# A Helical Minibinder for Ester Cyclase

The target is an ester cyclase, or possibly one domain of it.

Target sequence: MQTLNDIYLAYLDSLNHQAFDELGTFVDDNVEHNGRPFGLSGYRDMLVKDFADIPDLRFEAEILVSDATRLAARLFFDCTPKSIFMDLPVNGRRVQFCEHVFYDFEQAKIRRVWSVLDKVAIERQLG

The site is a face of beta strands edged by loops. The binder, 65 residues long, lays two helices across it.

Starting binder sequence: MEEEEEKEKERKEAIEFLEEAIKEFEEELKRQPGEYSKEQLQQFKEFLDFLEDLKKKLEKEEEEE

The predicted pose of the binder on its target:
């Protein structure tokens, strides 16, 4: 049986290959994101838009902590948003920032996501 | 022996991460209190409880070493 950490790392690998047709393997049909009922299609649309806005986006986990059904991660990003990102005019500058993200899994699929990105780190790099 | 030291280092890093994450989410909740419904606030609180519980489990393991 796979651990939740193993499942999550496979999920990140699928994102990094933009294998969004396979997203339902990892994400529940009724997934919520920051308390909003995105559903699988909305969650997929968000990721598609993220990669469109940031073509060199890559998900890298720095820290993973989990129990049987929940996982917390610190993700690291080193990427180049094309224009506006988080209401900041990044405009093609390469930035580094972290995300603290938390997951509730049901039947080994992501059911709820709570995410906070380190916007201040990006602001400092923009000057 | 190096494996045990690495596990302890990873545990300490995880505890620090959880402390930072709990604080960050608490601050996020304060920053935009009107942006969240009652249900969202309850989910936030439940999630914070999970983070605290996970941190306590890791701290307990650290003390036993």
């Amino acid at each position: 049986m796979q651990t939740l950490n193993d499942i999550y790392l496979a999920y990140l690998d699928s994102l990094n290959h933009q294998a969004f047709d396979e997203l339902g393997t990892f994400v529940d049909d009724n997934v919520e994101h920051n308390g909003r009922p995105f559903g699988l299609s909305g969650y997929r649309d968000m990721l598609v838009k993220d990669f469109a806005d940031i073509p060199d986006l890559r998900f890298e986990a720095e820290i993973l902590v989990s129990d049987a059904t929940r996982l917390a991660a610190r993700l690291f990003f080193d990427c180049t948003p094309k224009s506006i990102f988080m209401d900041l005019p990044v405009n093609g500058r390469r930035v580094q920032f972290c995300e603290h993200v938390f997951y509730d899994f049901e039947q080994a699929k992501i059911r709820r996501v709570w995410s906070v990105l380190d916007k201040v780190a990006i602001e400092r790099q923009l000057g | 022996m190096e494996e045990e030291e690495e596990k302890e280092k990873e545990r300490k890093e995880a505890i620090e991460f959880l402390e930072e994450a709990i604080k960050e989410f608490e601050e996020e909740l304060k920053r935009q209190p009107g942006e969240y419904s009652k249900e969202q606030l309850q989910q936030f609180k439940e999630f914070l409880d999970f983070l605290e519980d996970l941190k306590k489990k890791l701290e307990k393991e650290e003390e036993e070493e």

All structures and outcomes here come from computation, and none has been measured. Each mutant is made from, and compared with, the best design so far. Substitutions always refer to the binder.

## F25I

F25, in the first helix, rests against target F102, W114 and V116. Isoleucine is predicted to leave binding about the same, and is not kept. It reaches only F102, while binder F47 gains a contact with target Y103. The ring's wider reach seems dispensable.

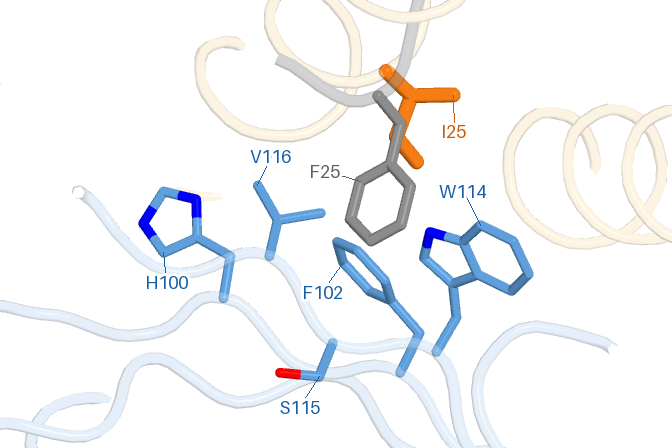
F25I near target F102, W114 and V116, with the old side chain gray, the new one orange and target residues blue. These views use one predicted model apiece and draw its polar contacts as dashes; only those that persist from model to model count as bonds in the text.

## F50W

F50, in the second helix, lies against target R70. The tryptophan mutant is expected to be a stronger binder and becomes the best design so far.

W50 hydrogen-bonds to target D67 and contacts D67, R70, L71, A72 and F102. Its larger ring and NH donor, which phenylalanine lacks, probably outweigh the loss of a hydrogen bond between binder E24 and target H100.

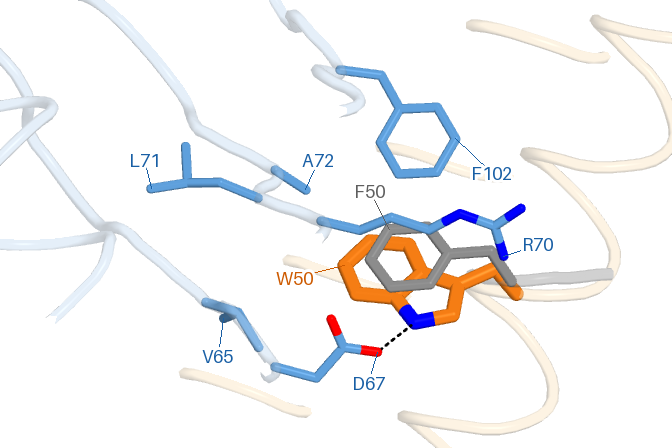
F50W with target D67, R70, L71, A72 and F102.

## Y36F and L54I

Loop residue Y36 contacts target W114, and L54, in the second helix, meets target V65. Predicted binding hardly changes, so neither substitution is retained.

F36 only grazes target N34 and G35, and I54 only brushes V65. Binder E24 regains its bond to H100, which may offset the looser packing.

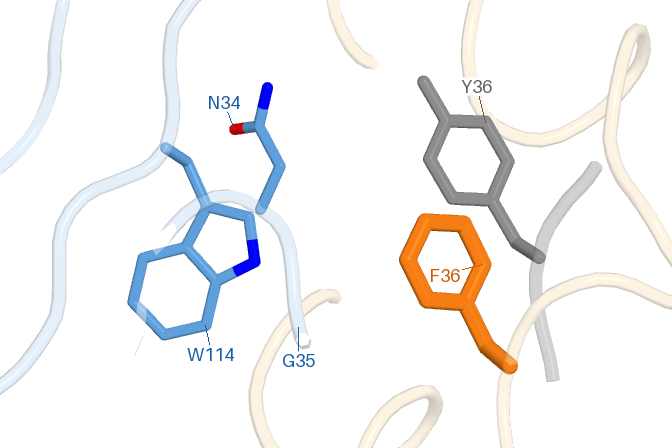
Y36F with target N34, G35 and W114.

## F17N and F44L

F17, in the first helix, covers target I63, V65, A72, A73, R74 and H100. F44, in the second, leans on target W114. Together the substitutions are predicted to impair binding, and both are dropped.

L44 still meets W114. N17 hydrogen-bonds to H100 but loses V65, A72 and A73. A small polar amide probably covers this largely nonpolar patch poorly, although the pairing leaves the cause uncertain.

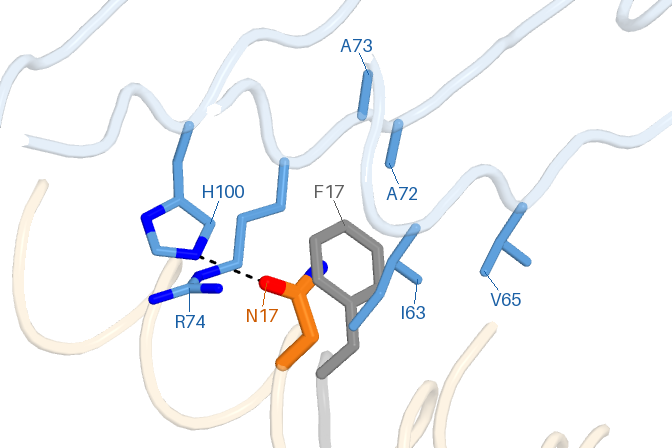
F17N with target I63, V65, A72, A73, R74 and H100.

## F25L and F47I

F25 now contacts target H100, F102, W114 and V116, while F47, in the second helix, meets target F102, D104 and W114. This mutant is expected to be a stronger binder, so both substitutions go forward.

L25 only skims F102 and V116, and I47 keeps F102 and W114. Smaller aliphatic groups may fit better around the target's rings, but the contacts do not explain the gain, and neither substitution can claim it alone.

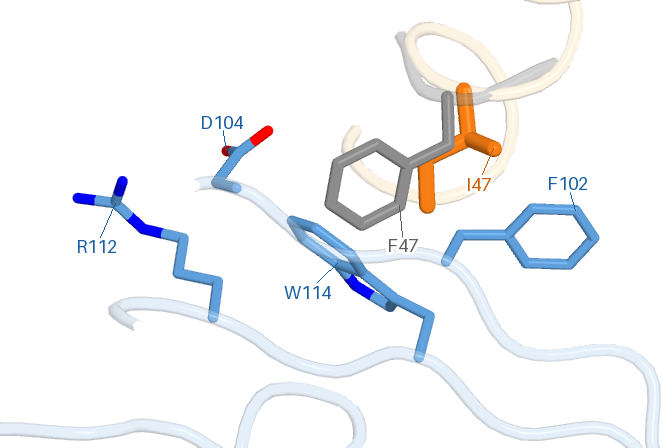
F47I with target F102, D104 and W114.

## E16D

E16, in the first helix, has no lasting contact with the target. Aspartate makes no appreciable difference to predicted binding and is set aside. It keeps the charge and likewise stays clear of the target.

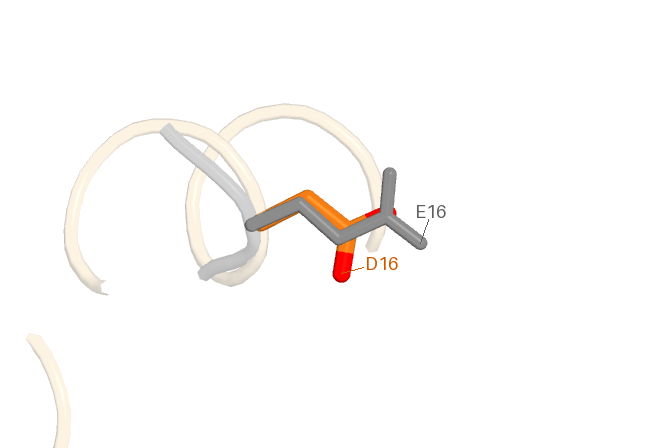
E16D, with no target residue close enough to draw.

## L18A

L18, in the first helix, lightly touches target V65. Alanine is predicted to impair binding, so leucine stays.

A18 has no stable target contact. That loss looks small, so leucine may also help hold the binder's helices in position.

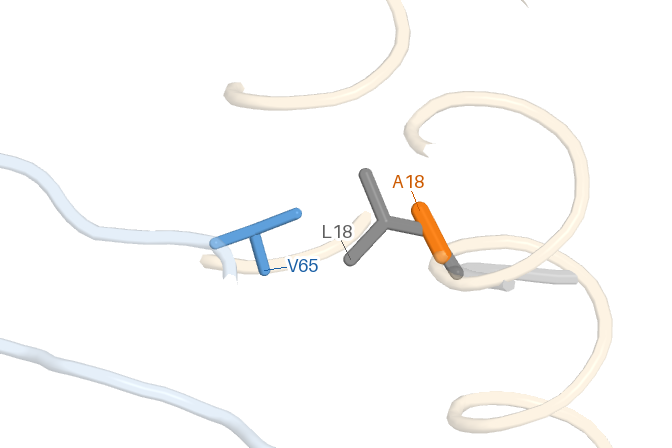
L18A with target V65.

## E46V and L51F

Both positions lie in the second helix, where E46 grazes target R70 and L51 sits against target F102. The mutant is expected to be a far weaker binder and is discarded.

Its placement on the target is too uncertain to read contacts from. Phenylalanine might crowd the interface, or valine might destabilize the helix and remove a helpful charge. These possibilities cannot be separated.

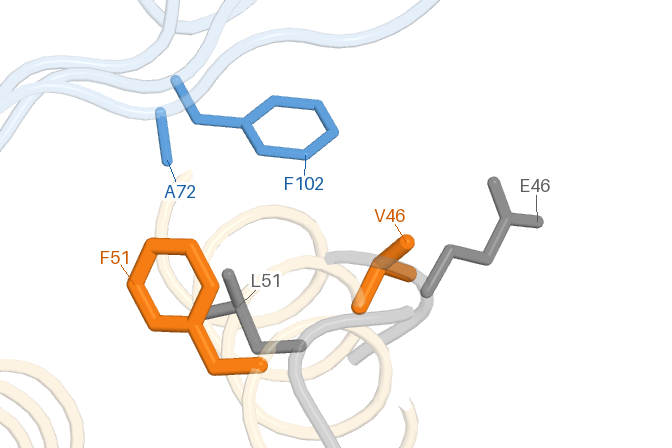
L51F and E46V with target A72 and F102.

## E28K and R31P

E28, in the first helix, contacts target V116, whereas loop residue R31 has no steady partner on the target. The pair is predicted to impair binding and is not adopted.

K28 still meets V116 and P31 stays clear, so the contacts offer little explanation. Either the charge reversal or proline's constraint on the loop could be responsible.

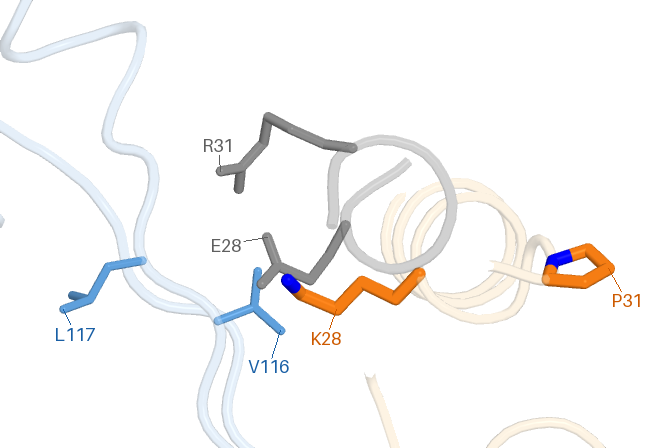
E28K and R31P with target V116 and L117.

## F17L

F17 spans target I63, V65, A72, A73 and R74. With leucine here, the design is expected to be a weaker binder, and phenylalanine remains.

L17 contacts target I63, L64, V65 and R74 but misses both alanines, as asparagine did. Hydrophobicity alone seems insufficient: a broad ring probably fills the space above those small side chains better.

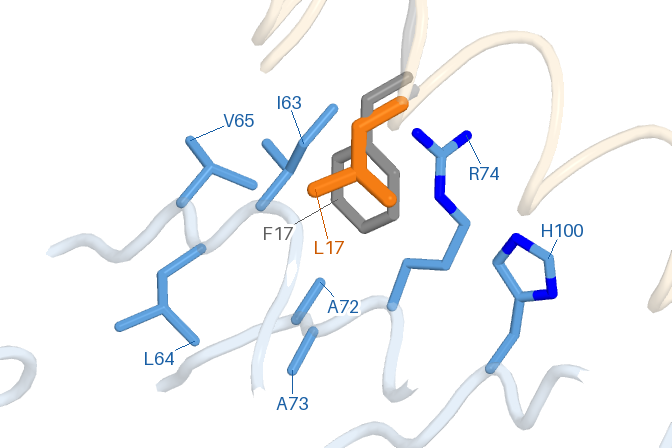
F17L with target I63, L64, V65, A72, A73 and R74.

## F44I

F44 rests on target W114. Isoleucine is predicted to improve binding and joins the best design so far.

I44 keeps that contact, while other interactions shift. Binder E24 gains a hydrogen bond to target H100 and contact with V116, and binder L25 settles against target F102. Binder E20, E28 and Q43 each lose an interaction. The smaller side chain may let the helices seat better. Leucine was tried only alongside F17N, so its own effect is unknown.

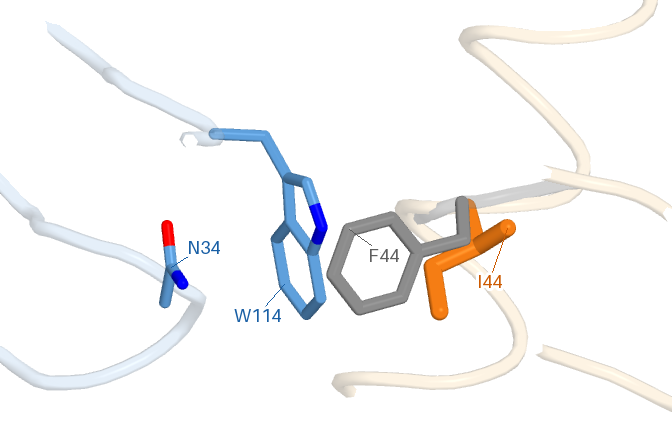
F44I with target N34 and W114.

## E20Q and L54I

E20, in the first helix, forms a salt bridge with target R74, and L54 contacts target V65. Predicted binding is essentially unchanged, and the pair is left behind.

Q20 hydrogen-bonds to R74, while I54 meets target V65 and S66. A neutral polar partner appears adequate for the arginine, at least in this combination.

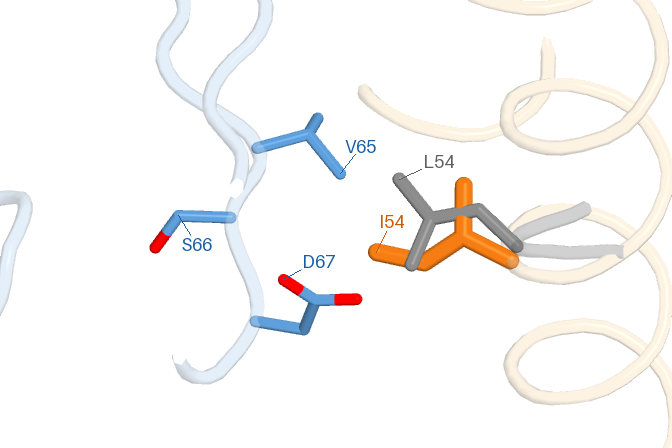
L54I with target V65, S66 and D67.

## A14Q and E35Y

A14, in the first helix, just reaches target V65, and the binder's loop residue E35 makes no persistent target contact. The result is expected to be a stronger binder, and both substitutions are kept.

Q14 lies against V65 and hydrogen-bonds to the backbone of target L64, while Y35 stays off the target. Glutamine's reach and polar tip offer a plausible reason, but an indirect contribution from Y35 cannot be excluded.

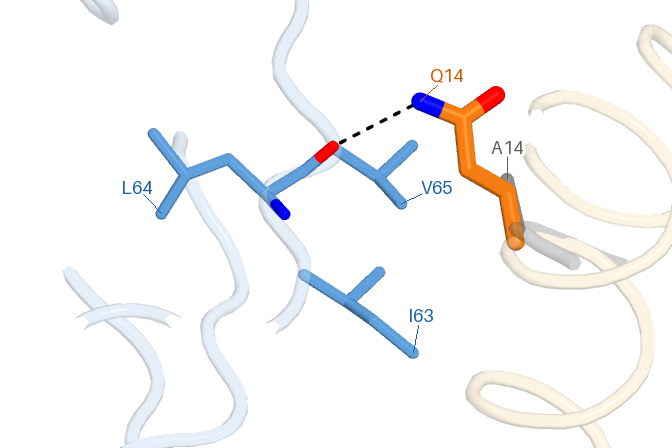
A14Q with target I63, L64 and V65.

## E4R and E13A

In the first helix, E4 has no steady target contact and E13 brushes target I63. The prediction for binding stays about level, so neither substitution is taken up. R4 remains out of contact and A13 still brushes I63, suggesting that both positions are peripheral.

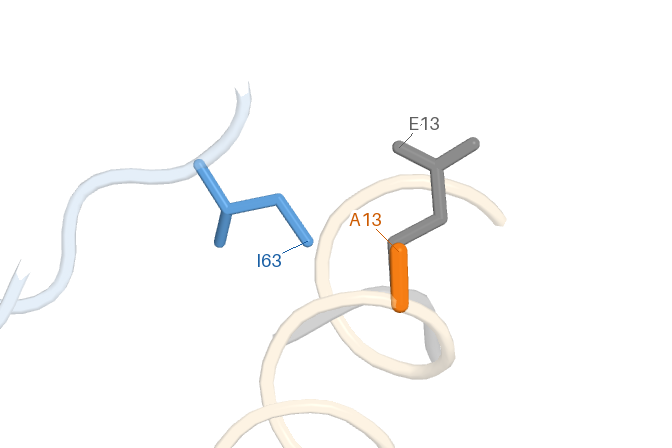
E13A with target I63.

## E28Q

E28 now makes only slight contact with target V116. Glutamine is expected to bind about equally well and is not carried forward.

Q28 hydrogen-bonds to target W114, and binder E46 gains a salt bridge with target R112. Such polar interactions may merely replace favorable ones with water.

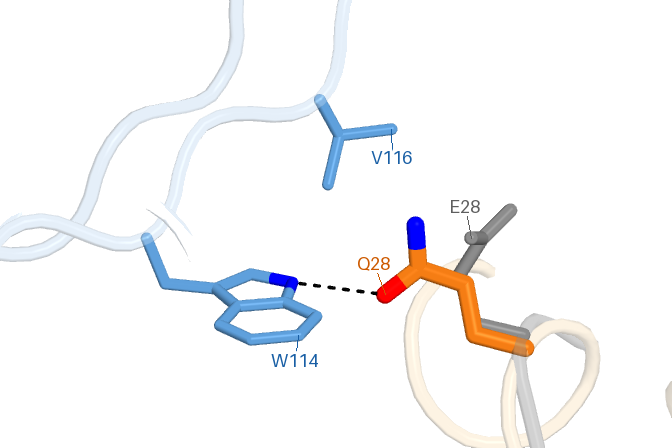
E28Q with target W114 and V116.

## L25Y

L25 sits against target F102. Tyrosine is predicted to impair binding, and leucine is retained.

Y25 hydrogen-bonds to the backbone of target H100 and W114 and contacts H100, W114 and V116, but loses F102. Phenylalanine, isoleucine and leucine all reached F102. Losing that contact, or burying a hydroxyl, may cost more than the new bonds return.

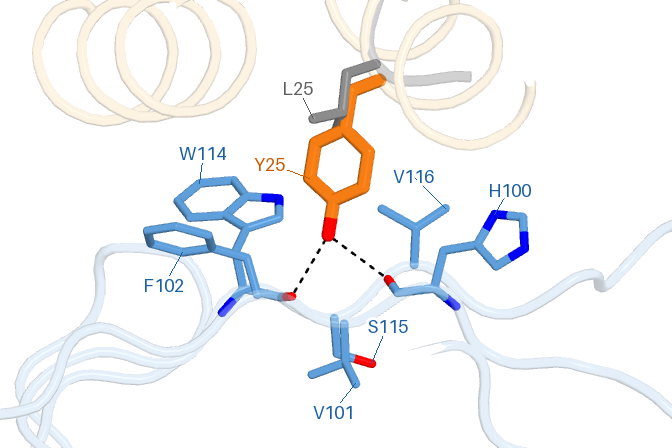
L25Y with target H100, F102, W114 and V116.

## The Final Design

The best design overall carries A14Q, F25L, E35Y, F44I, F47I and F50W. It is expected to be a far stronger binder than the starting design, and its interface is modelled with confidence.

Final binder sequence: MEEEEEKEKERKEQIEFLEEAIKELEEELKRQPGYYSKEQLQQIKEILDWLEDLKKKLEKEEEEE

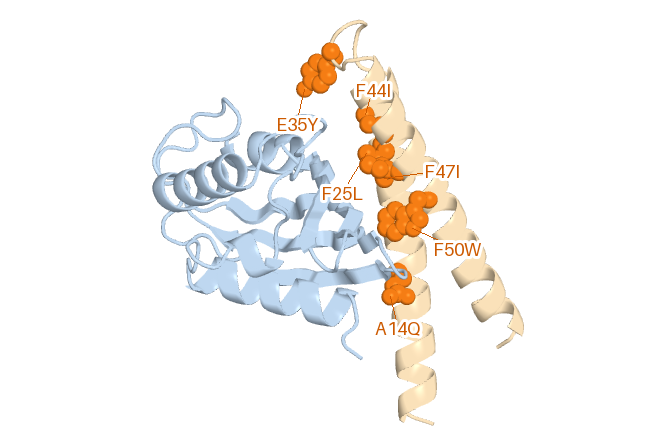
The final complex, with the target pale blue, the binder pale orange and side chains that differ from the start as orange spheres.

## What This Target Wants

The predictions favor large aromatics at two binder positions: phenylalanine at 17, over the target patch around A72 and A73, and tryptophan at 50, beside target R70 and bonded to D67. Around target F102 and W114 they favor aliphatic side chains: isoleucine at 44, and leucine at 25 paired with isoleucine at 47. Binder L51 adds contact with F102, while L18 and L54 cover target V65.

Polar binder residues complete the modelled interface. Q14 and Q40 bond to the backbone of target L64 and N34, respectively, E24 bonds to target H100, and glutamate or glutamine at 20 pairs with target R74.

The predictions argue against shrinking binder F17 or L18, placing tyrosine at 25, or combining E28K with R31P, and most strongly against E46V with L51F. Extra hydrogen bonds do not reliably improve predicted binding, particularly when they come at the expense of nonpolar packing.